Side-chain substitutions in a minibinder for a 16S rRNA methyltransferase

The target is the 16S rRNA (guanine966-N2)-methyltransferase from Actinomycetes.

Target sequence: MTRIISGEAGGRRLRTPDGDGTRPTSDRVREALFSSLEARGMVEGAHVMDLYAGSGALGLEAASRGAASVLLVESDKGACGVIRANISDLGAAGARLQGGTVESALDRPASLRYDLVLADPPYEVDEDTLSRVLELLLARDWLAEEALVVLERSTRSPEPTWPAGLVSIGSRTYGETVLWSAERIGIEYHI

Starting binder sequence: QLTIAETLRLIGEEETPEEWRAFLLKQKRRLERYRADGLLAKSPKLREFYEAFQEVFAEWEAAQ

In silico complex, binder last:
Amino acid sequence: MTRIISGEAGGRRLRTPDGDGTRPTSDRVREALFSSLEARGMVEGAHVMDLYAGSGALGLEAASRGAASVLLVESDKGACGVIRANISDLGAAGARLQGGTVESALDRPASLRYDLVLADPPYEVDEDTLSRVLELLLARDWLAEEALVVLERSTRSPEPTWPAGLVSIGSRTYGETVLWSAERIGIEYHI
Amino acid sequence: QLTIAETLRLIGEEETPEEWRAFLLKQKRRLERYRADGLLAKSPKLREFYEAFQEVFAEWEAAQ
Repeated sequence: MTRIISGEAGGRRLRTPDGDGTRPTSDRVREALFSSLEARGMVEGAHVMDLYAGSGALGLEAASRGAASVLLVESDKGACGVIRANISDLGAAGARLQGGTVESALDRPASLRYDLVLADPPYEVDEDTLSRVLELLLARDWLAEEALVVLERSTRSPEPTWPAGLVSIGSRTYGETVLWSAERIGIEYHI
Repeated sequence: QLTIAETLRLIGEEETPEEWRAFLLKQKRRLERYRADGLLAKSPKLREFYEAFQEVFAEWEAAQ
């Protein structure tokens, strides 16, 4: 059972796609992620991207917690229908769906720079494909200067290969799930 | 029940000084961008976070 955990839509159930080929993020993992993001002020007012969105649980949680906008990218037509229904059911006015592959969505000049990128690729997405996705975020100017990228993987998967311009800031493990985080290289003061 | 500022201080205790400084500087830039864009006027929750963050930032800055 997938539901929005907190915010304006807290407690609301989400429709989920059948047989999407990936395990959805558990409520516990999503709670831990968003509790951490919210405590750090990373959600309210942010432009958020949800890549490989599935039901939209990650992006719609951000919307419920006050994100200024959410772009959900999903290629499976059934999952897209689920996302549309969830957006409508929640009244998530700042959320919008982009149908198509993540690569096709990103391989164009960005019209908006994003503060937070959340991605839960299905297990079939290999490391070379993930690396290309991360490269496109930089090459096509999708990231705000202080952007954070959070990538969910299995404990059986290796650390993502981060392109130049994204610096790993670590990972957190929850059972069989690892959340890998990286941030865009920006100007930092050193004393 | 922890305040926003108390929560931020606890996070800082778990970070290395370098990691904490990097977070504080980046978050300062992000929040000032939001302020310039008028988002603080439109969101009481963001304004509350901003005010708590400024307190924690000032304490850190004074200790440098």

All structures and changes in binding described here come from computation, not experiment.

The starting binder serves as the template, and the first candidate carries Arg33Phe. In helix 2 of the binder, Arg33 forms salt bridges with target Asp115 and Glu146. The candidate is predicted to bind far worse. No reliable binding mode emerges, probably because a neutral ring cannot pair with these carboxylates.

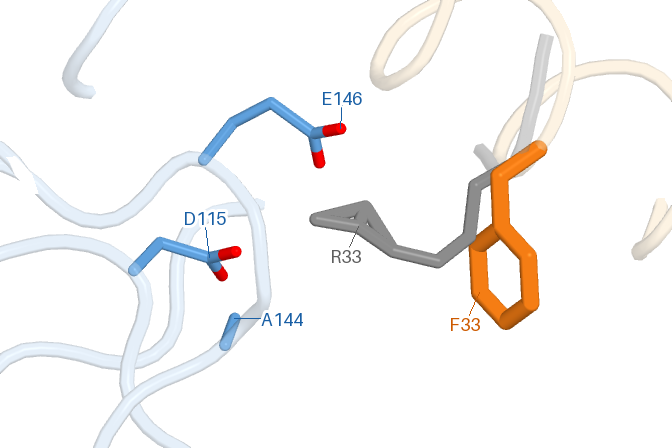
Arg33Phe overlaid on the template's pose near target Asp115, Ala144 and Glu146, with the old side chain gray, the new one orange and target residues blue. Throughout, dashed lines are the polar contacts of just the one model drawn; only those that persist from model to model count as bonds in the text.

Arg21Glu + Gln27Leu also alters helix 2. Arg21 has no lasting contact, while Gln27 hydrogen-bonds to the backbone of target Arg40 and Gly41. Predicted binding is worse, and the binder's placement becomes uncertain. Leucine cannot make those hydrogen bonds, although the charge reversal may also contribute.

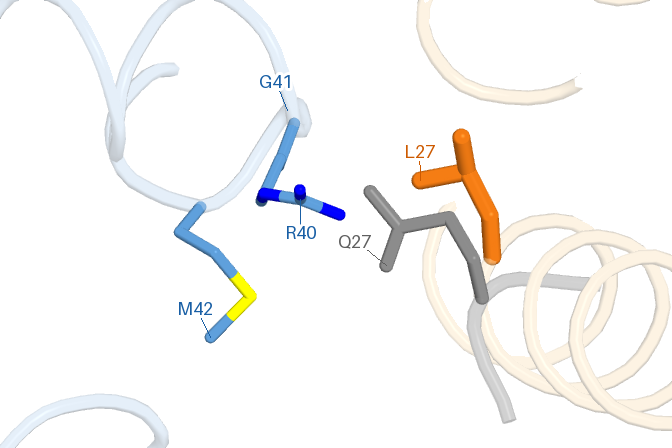
Gln27Leu beside target Arg40, Gly41 and Met42.

Arg30Pro replaces a helix 2 residue that rests on target Met42, pairs with Asp115 and hydrogen-bonds to the Glu146 backbone. This candidate is predicted to bind worse and has no dependable pose. Proline gives up the charge and probably also distorts the helix.

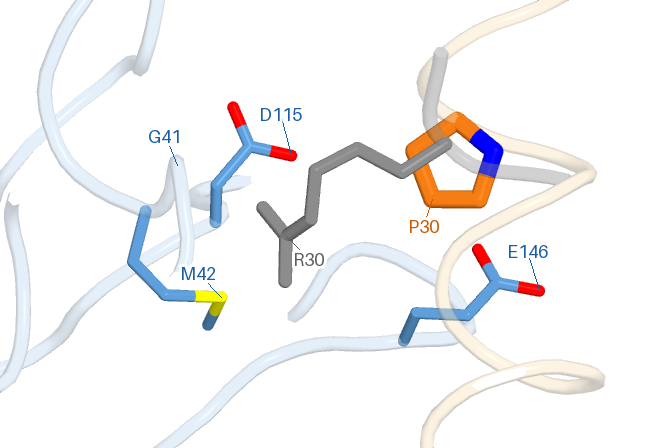
Arg30Pro overlaid on the template's pose, with target Gly41, Met42, Asp115 and Glu146.

In helix 3, Leu46Gln changes a side chain lying against target Glu44. Binding is expected to be worse. The complex is poorly defined, but a polar amide may suit the aliphatic part of the glutamate less well than leucine does.

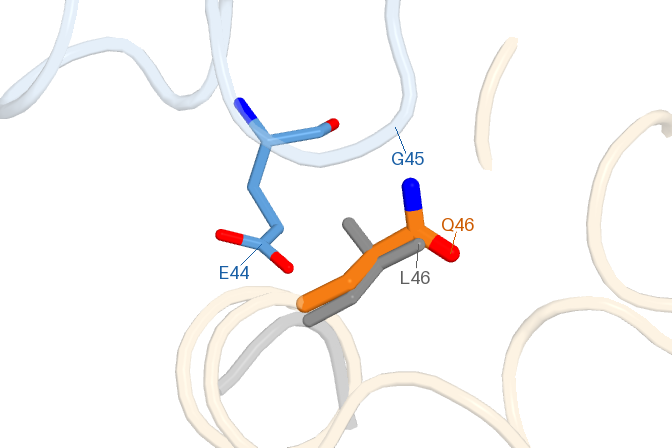
Leu46Gln overlaid on the template's pose, with target Glu44 and Gly45.

Lys26Phe exchanges a helix 2 lysine that lies against target Glu146 and Glu183 and forms a salt bridge with the latter. The candidate is predicted to bind far better and becomes the template. The ring retains contact with both glutamates and reaches target Met42 and Ala147, while binder Arg29 settles against target Glu146. Burying this nonpolar surface appears to outweigh the lost ion pair.

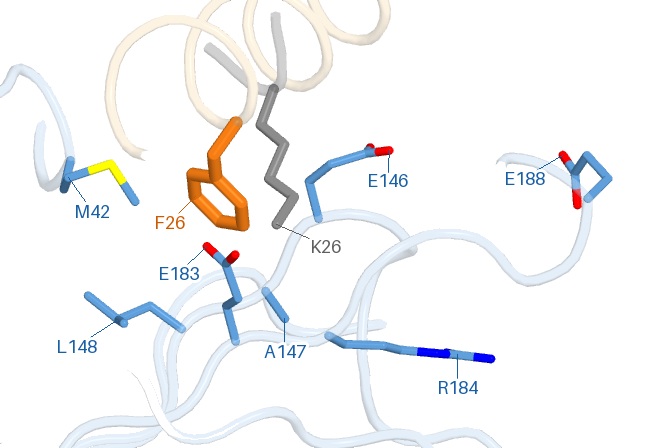
Lys26Phe among target Met42, Glu146, Ala147, Leu148, Glu183, Arg184 and Glu188.

Thr7Leu falls in helix 1, where threonine only grazes target Ala39. The prediction is far worse binding, with no well-defined complex. So slight a contact does not explain the loss, though leucine may be too large for the space.

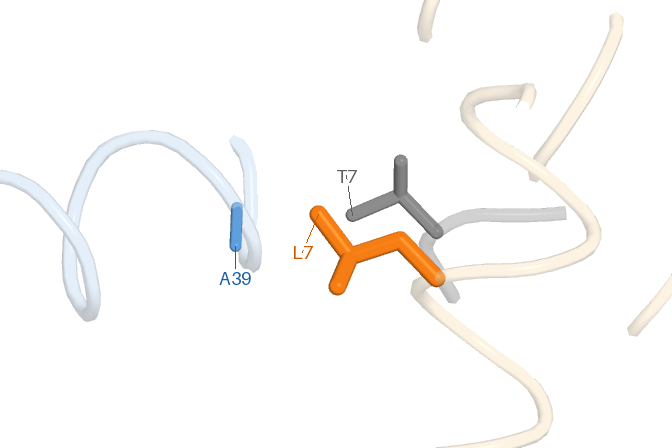
Thr7Leu next to target Ala39.

Phe49Leu replaces a helix 3 ring that covers target Arg40 and Gly41. This candidate is predicted to bind far worse and cannot be placed reliably. Glycine leaves the backbone accessible, and a flat ring plausibly fits that surface better than a branched chain.

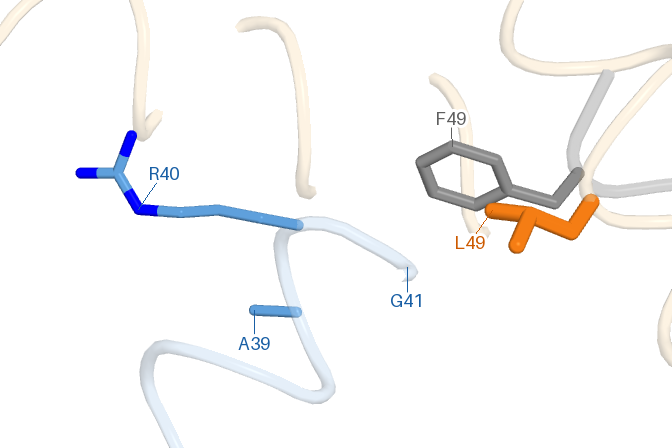
Phe49Leu facing target Ala39, Arg40 and Gly41.

Phe26Ile changes the helix 2 ring that touches target Met42, Glu146, Ala147 and Glu183. Modelled binding is worse, so phenylalanine stays. Isoleucine reaches only the glutamates, and binder Arg30 loses a hydrogen bond it makes in the template to the backbone of target Gly41. The position seems to need reach as well as hydrophobicity.

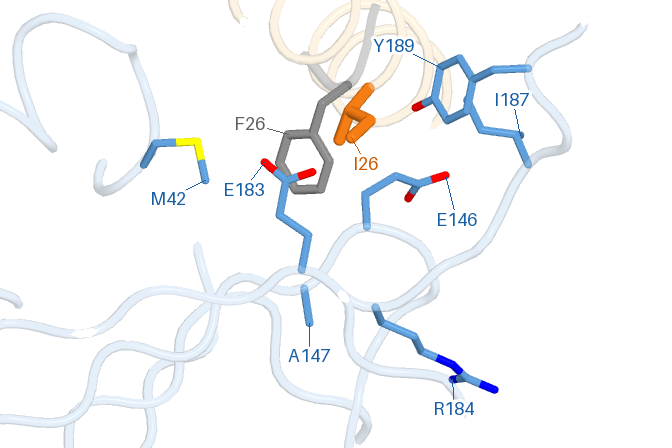
Phe26Ile with target residues including Met42, Glu146, Ala147 and Glu183.

In helix 1, Ile11Asp replaces a residue nestled against target Ala39 and Arg40. The candidate is predicted to bind far worse, and its pose is unresolved. Despite the nearby arginine, shielding a carboxylate from water is probably costly at a site suited to nonpolar packing.

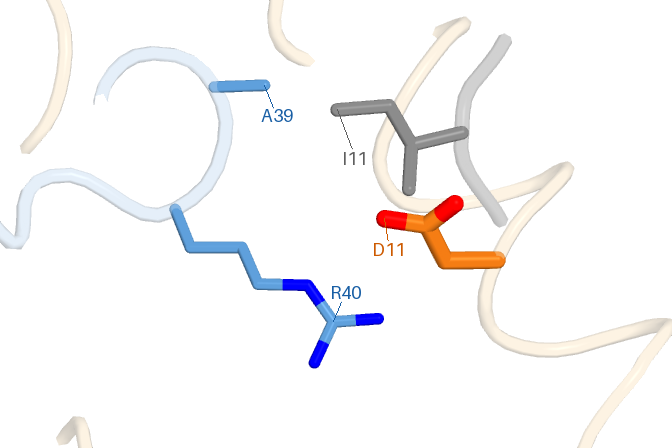
Ile11Asp beside target Ala39 and Arg40.

Phe23Tyr + Ser43Phe alters helix 2 and the following loop. In the template, Phe23 leans on target Arg40 and Ser43 just brushes target Glu44. The pair is predicted to bind better, and both substitutions enter the template. Tyr23 keeps the packing and adds a hydrogen bond to the Arg40 backbone, while Phe43 covers target Gly45 and Ala68. Binder Leu46 loses its contact with target Glu44. Either new residue could account for the gain.

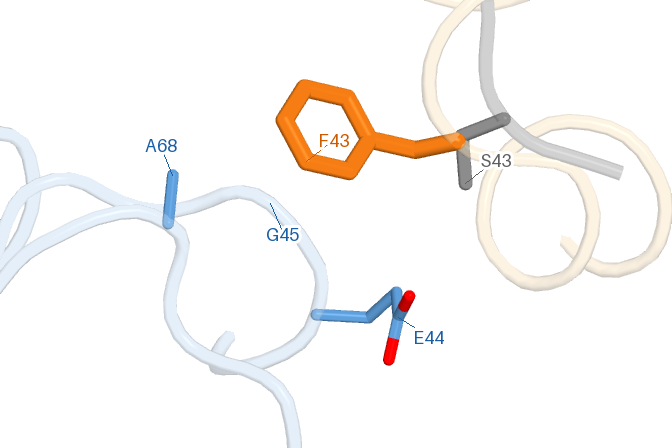
Ser43Phe near target Glu44, Gly45 and Ala68.

Tyr23Phe + Phe43Asp removes the hydroxyl bonded to target Arg40 and replaces the loop ring on target Gly45 and Ala68. Predicted binding is far worse. Phe23 touches target Arg40 and Met42, while Asp43 lies against the like-charged target Glu44. Binder Gln27 and Arg30 gain hydrogen bonds to the backbone of target Gly41 and Met42, respectively, but these do not compensate. Repulsion and lost packing in the loop are likely causes, though the missing hydroxyl may share the blame.

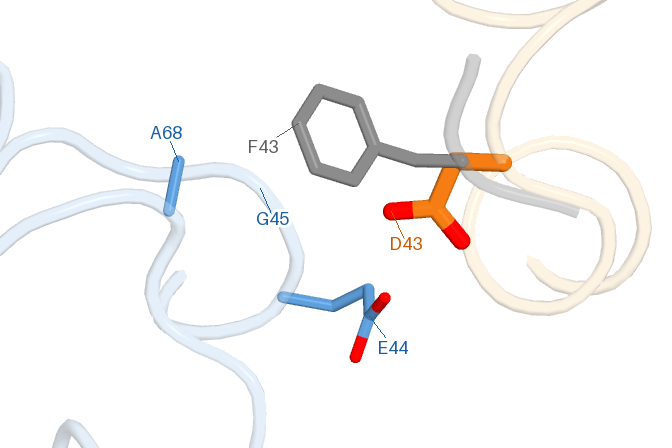
Phe43Asp near target Glu44, Gly45 and Ala68.

Phe49Asn puts an amide in place of the helix 3 ring over target Arg40 and Gly41. The candidate is predicted to bind far worse, with no settled arrangement. Since neither leucine nor asparagine can stand in here, the broad aromatic face seems to be what matters.

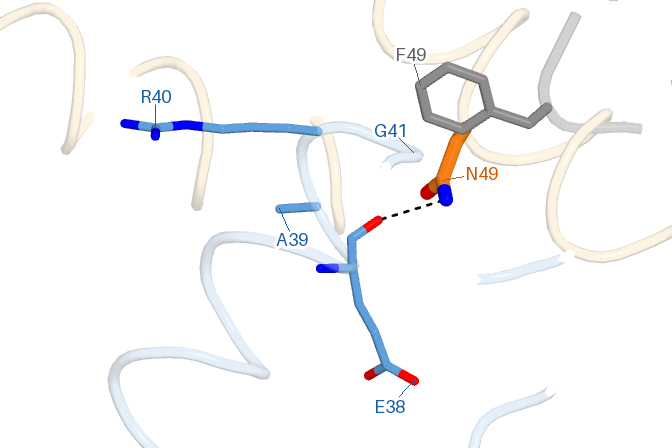
Phe49Asn with target Glu38, Ala39, Arg40 and Gly41.

Glu48Ala shortens a helix 3 side chain that makes no persistent target contact. Predicted binding is essentially unchanged, and the template keeps its glutamate. Alanine does not engage the target either, which probably explains the indifference.

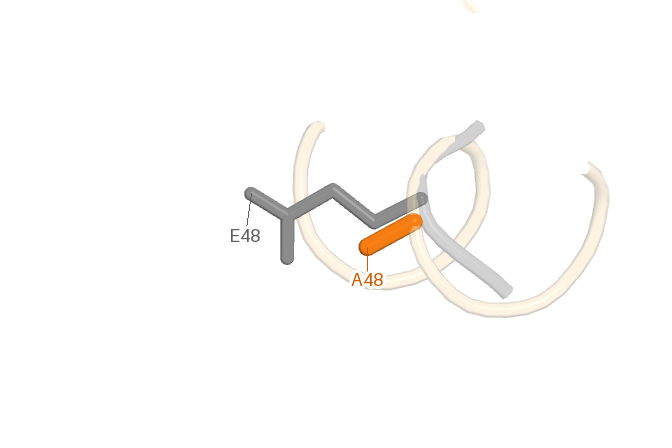
Glu48Ala, with no target residue near enough to draw.

Arg33Lys retains the positive charge of the helix 2 residue that bridges target Asp115 and Glu146. The candidate is predicted to bind far worse. The binder adopts a different pose, in which lysine has no stable partner. Taken with Arg33Phe, this suggests that spanning the carboxylates requires arginine's length and forked guanidinium group, and that charge alone is insufficient.

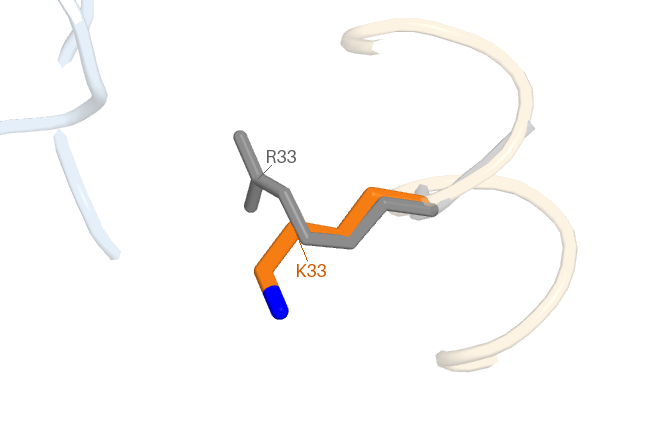
Arg33Lys with the template overlaid on the candidate's pose and no target residue near enough to draw.

Ile11Gln + Arg30Thr affects helices 1 and 2. Ile11 sits against target Ala39 and Arg40, while Arg30 now lies along target Met42 and Glu146 and hydrogen-bonds to the Gly41 backbone. Far worse binding is predicted, without a trustworthy pose. Added polarity at position 11 and shorter reach at position 30 may both hurt, but their effects cannot be separated.

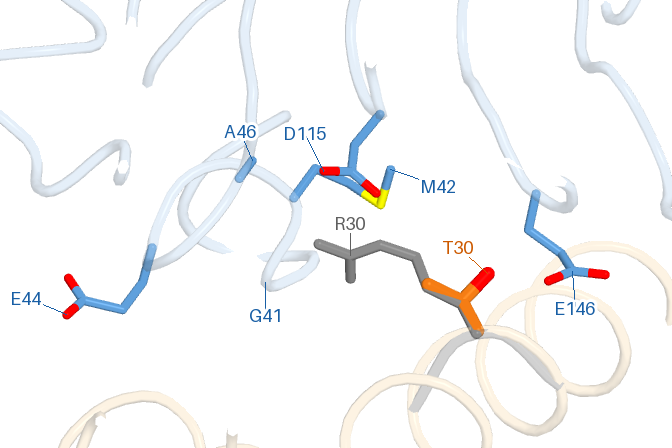
Arg30Thr overlaid on the template's pose, with target Gly41, Met42, Glu44, Ala46, Asp115 and Glu146.

Tyr34Phe takes the hydroxyl from a helix 2 residue that both touches and hydrogen-bonds to target Asp115. This candidate is predicted to bind better and becomes the template. The ring stays against Asp115, and binder Arg30 and Arg33 gain hydrogen bonds to the backbone of target Met42 and Glu146, respectively. Removing the hydroxyl may let these arginines seat more favorably.

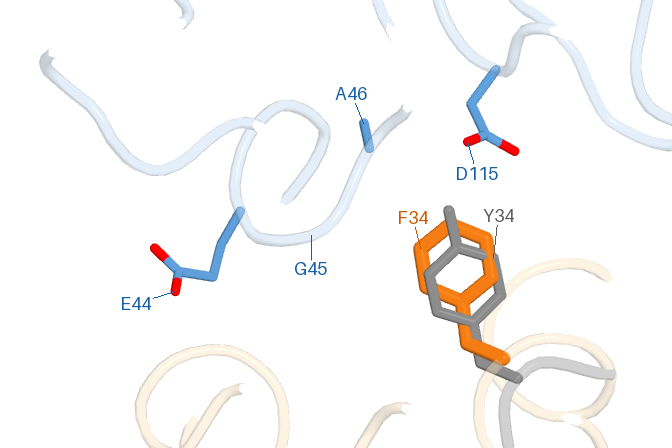
Tyr34Phe with target Glu44, Gly45, Ala46 and Asp115.

Gln27Leu, now on its own, replaces the helix 2 amide that hydrogen-bonds to the backbone of target Arg40. Binding is predicted to be far worse, and no convincing complex forms in the model. Leucine is similar in size but would leave that backbone without its polar partner, the likely cause of the loss.

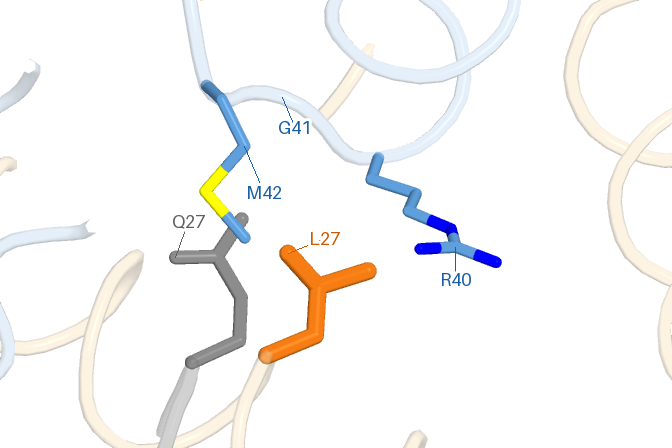
The single substitution Gln27Leu beside target Arg40, Gly41 and Met42.

The best candidate overall carries Phe23Tyr + Lys26Phe + Tyr34Phe + Ser43Phe. It is predicted to bind far better than the starting binder, and its interface is modelled with confidence.

Final binder sequence: QLTIAETLRLIGEEETPEEWRAYLLFQKRRLERFRADGLLAKFPKLREFYEAFQEVFAEWEAAQ

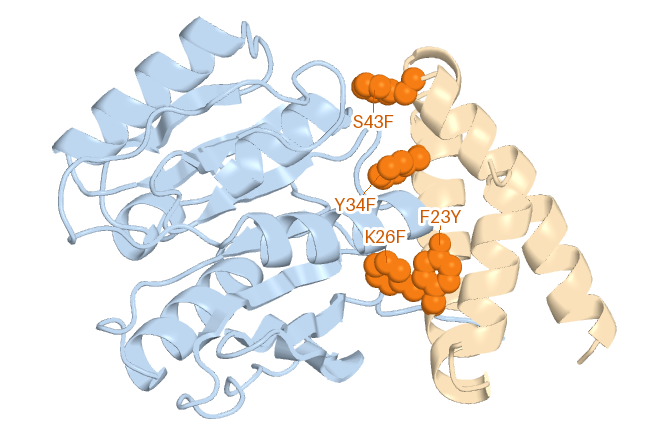
The final complex, with the target pale blue, the binder pale orange and the side chains that differ from the start as orange spheres.

The predictions favor a binder that lays aromatic rings on this target's nonpolar patches and accessible backbone: Phe26 on target Met42 and Ala147, Phe49 over target Arg40 and Gly41, and phenylalanine in preference to tyrosine at position 34, against target Asp115. Tyr23 on target Arg40 and Phe43 on target Gly45 and Ala68 are favored as a pair, and nonpolar Ile11 suits target Ala39 and Arg40. Among polar residues, the predictions favor Gln27 and Arg30 bonded to the target backbone from Arg40 to Met42, and Arg33 spanning target Asp115 and Glu146. Salt bridges from binder Glu15 to target Arg40 and from binder Arg29 to target Glu146 are also present, though untested by substitution.

The predictions disfavor smaller, nonaromatic side chains at binder positions 26 and 49, aspartate at 11, leucine at 7 or 27, proline at 30, even the conservative lysine at 33, and probably a negative charge at 43, next to target Glu44.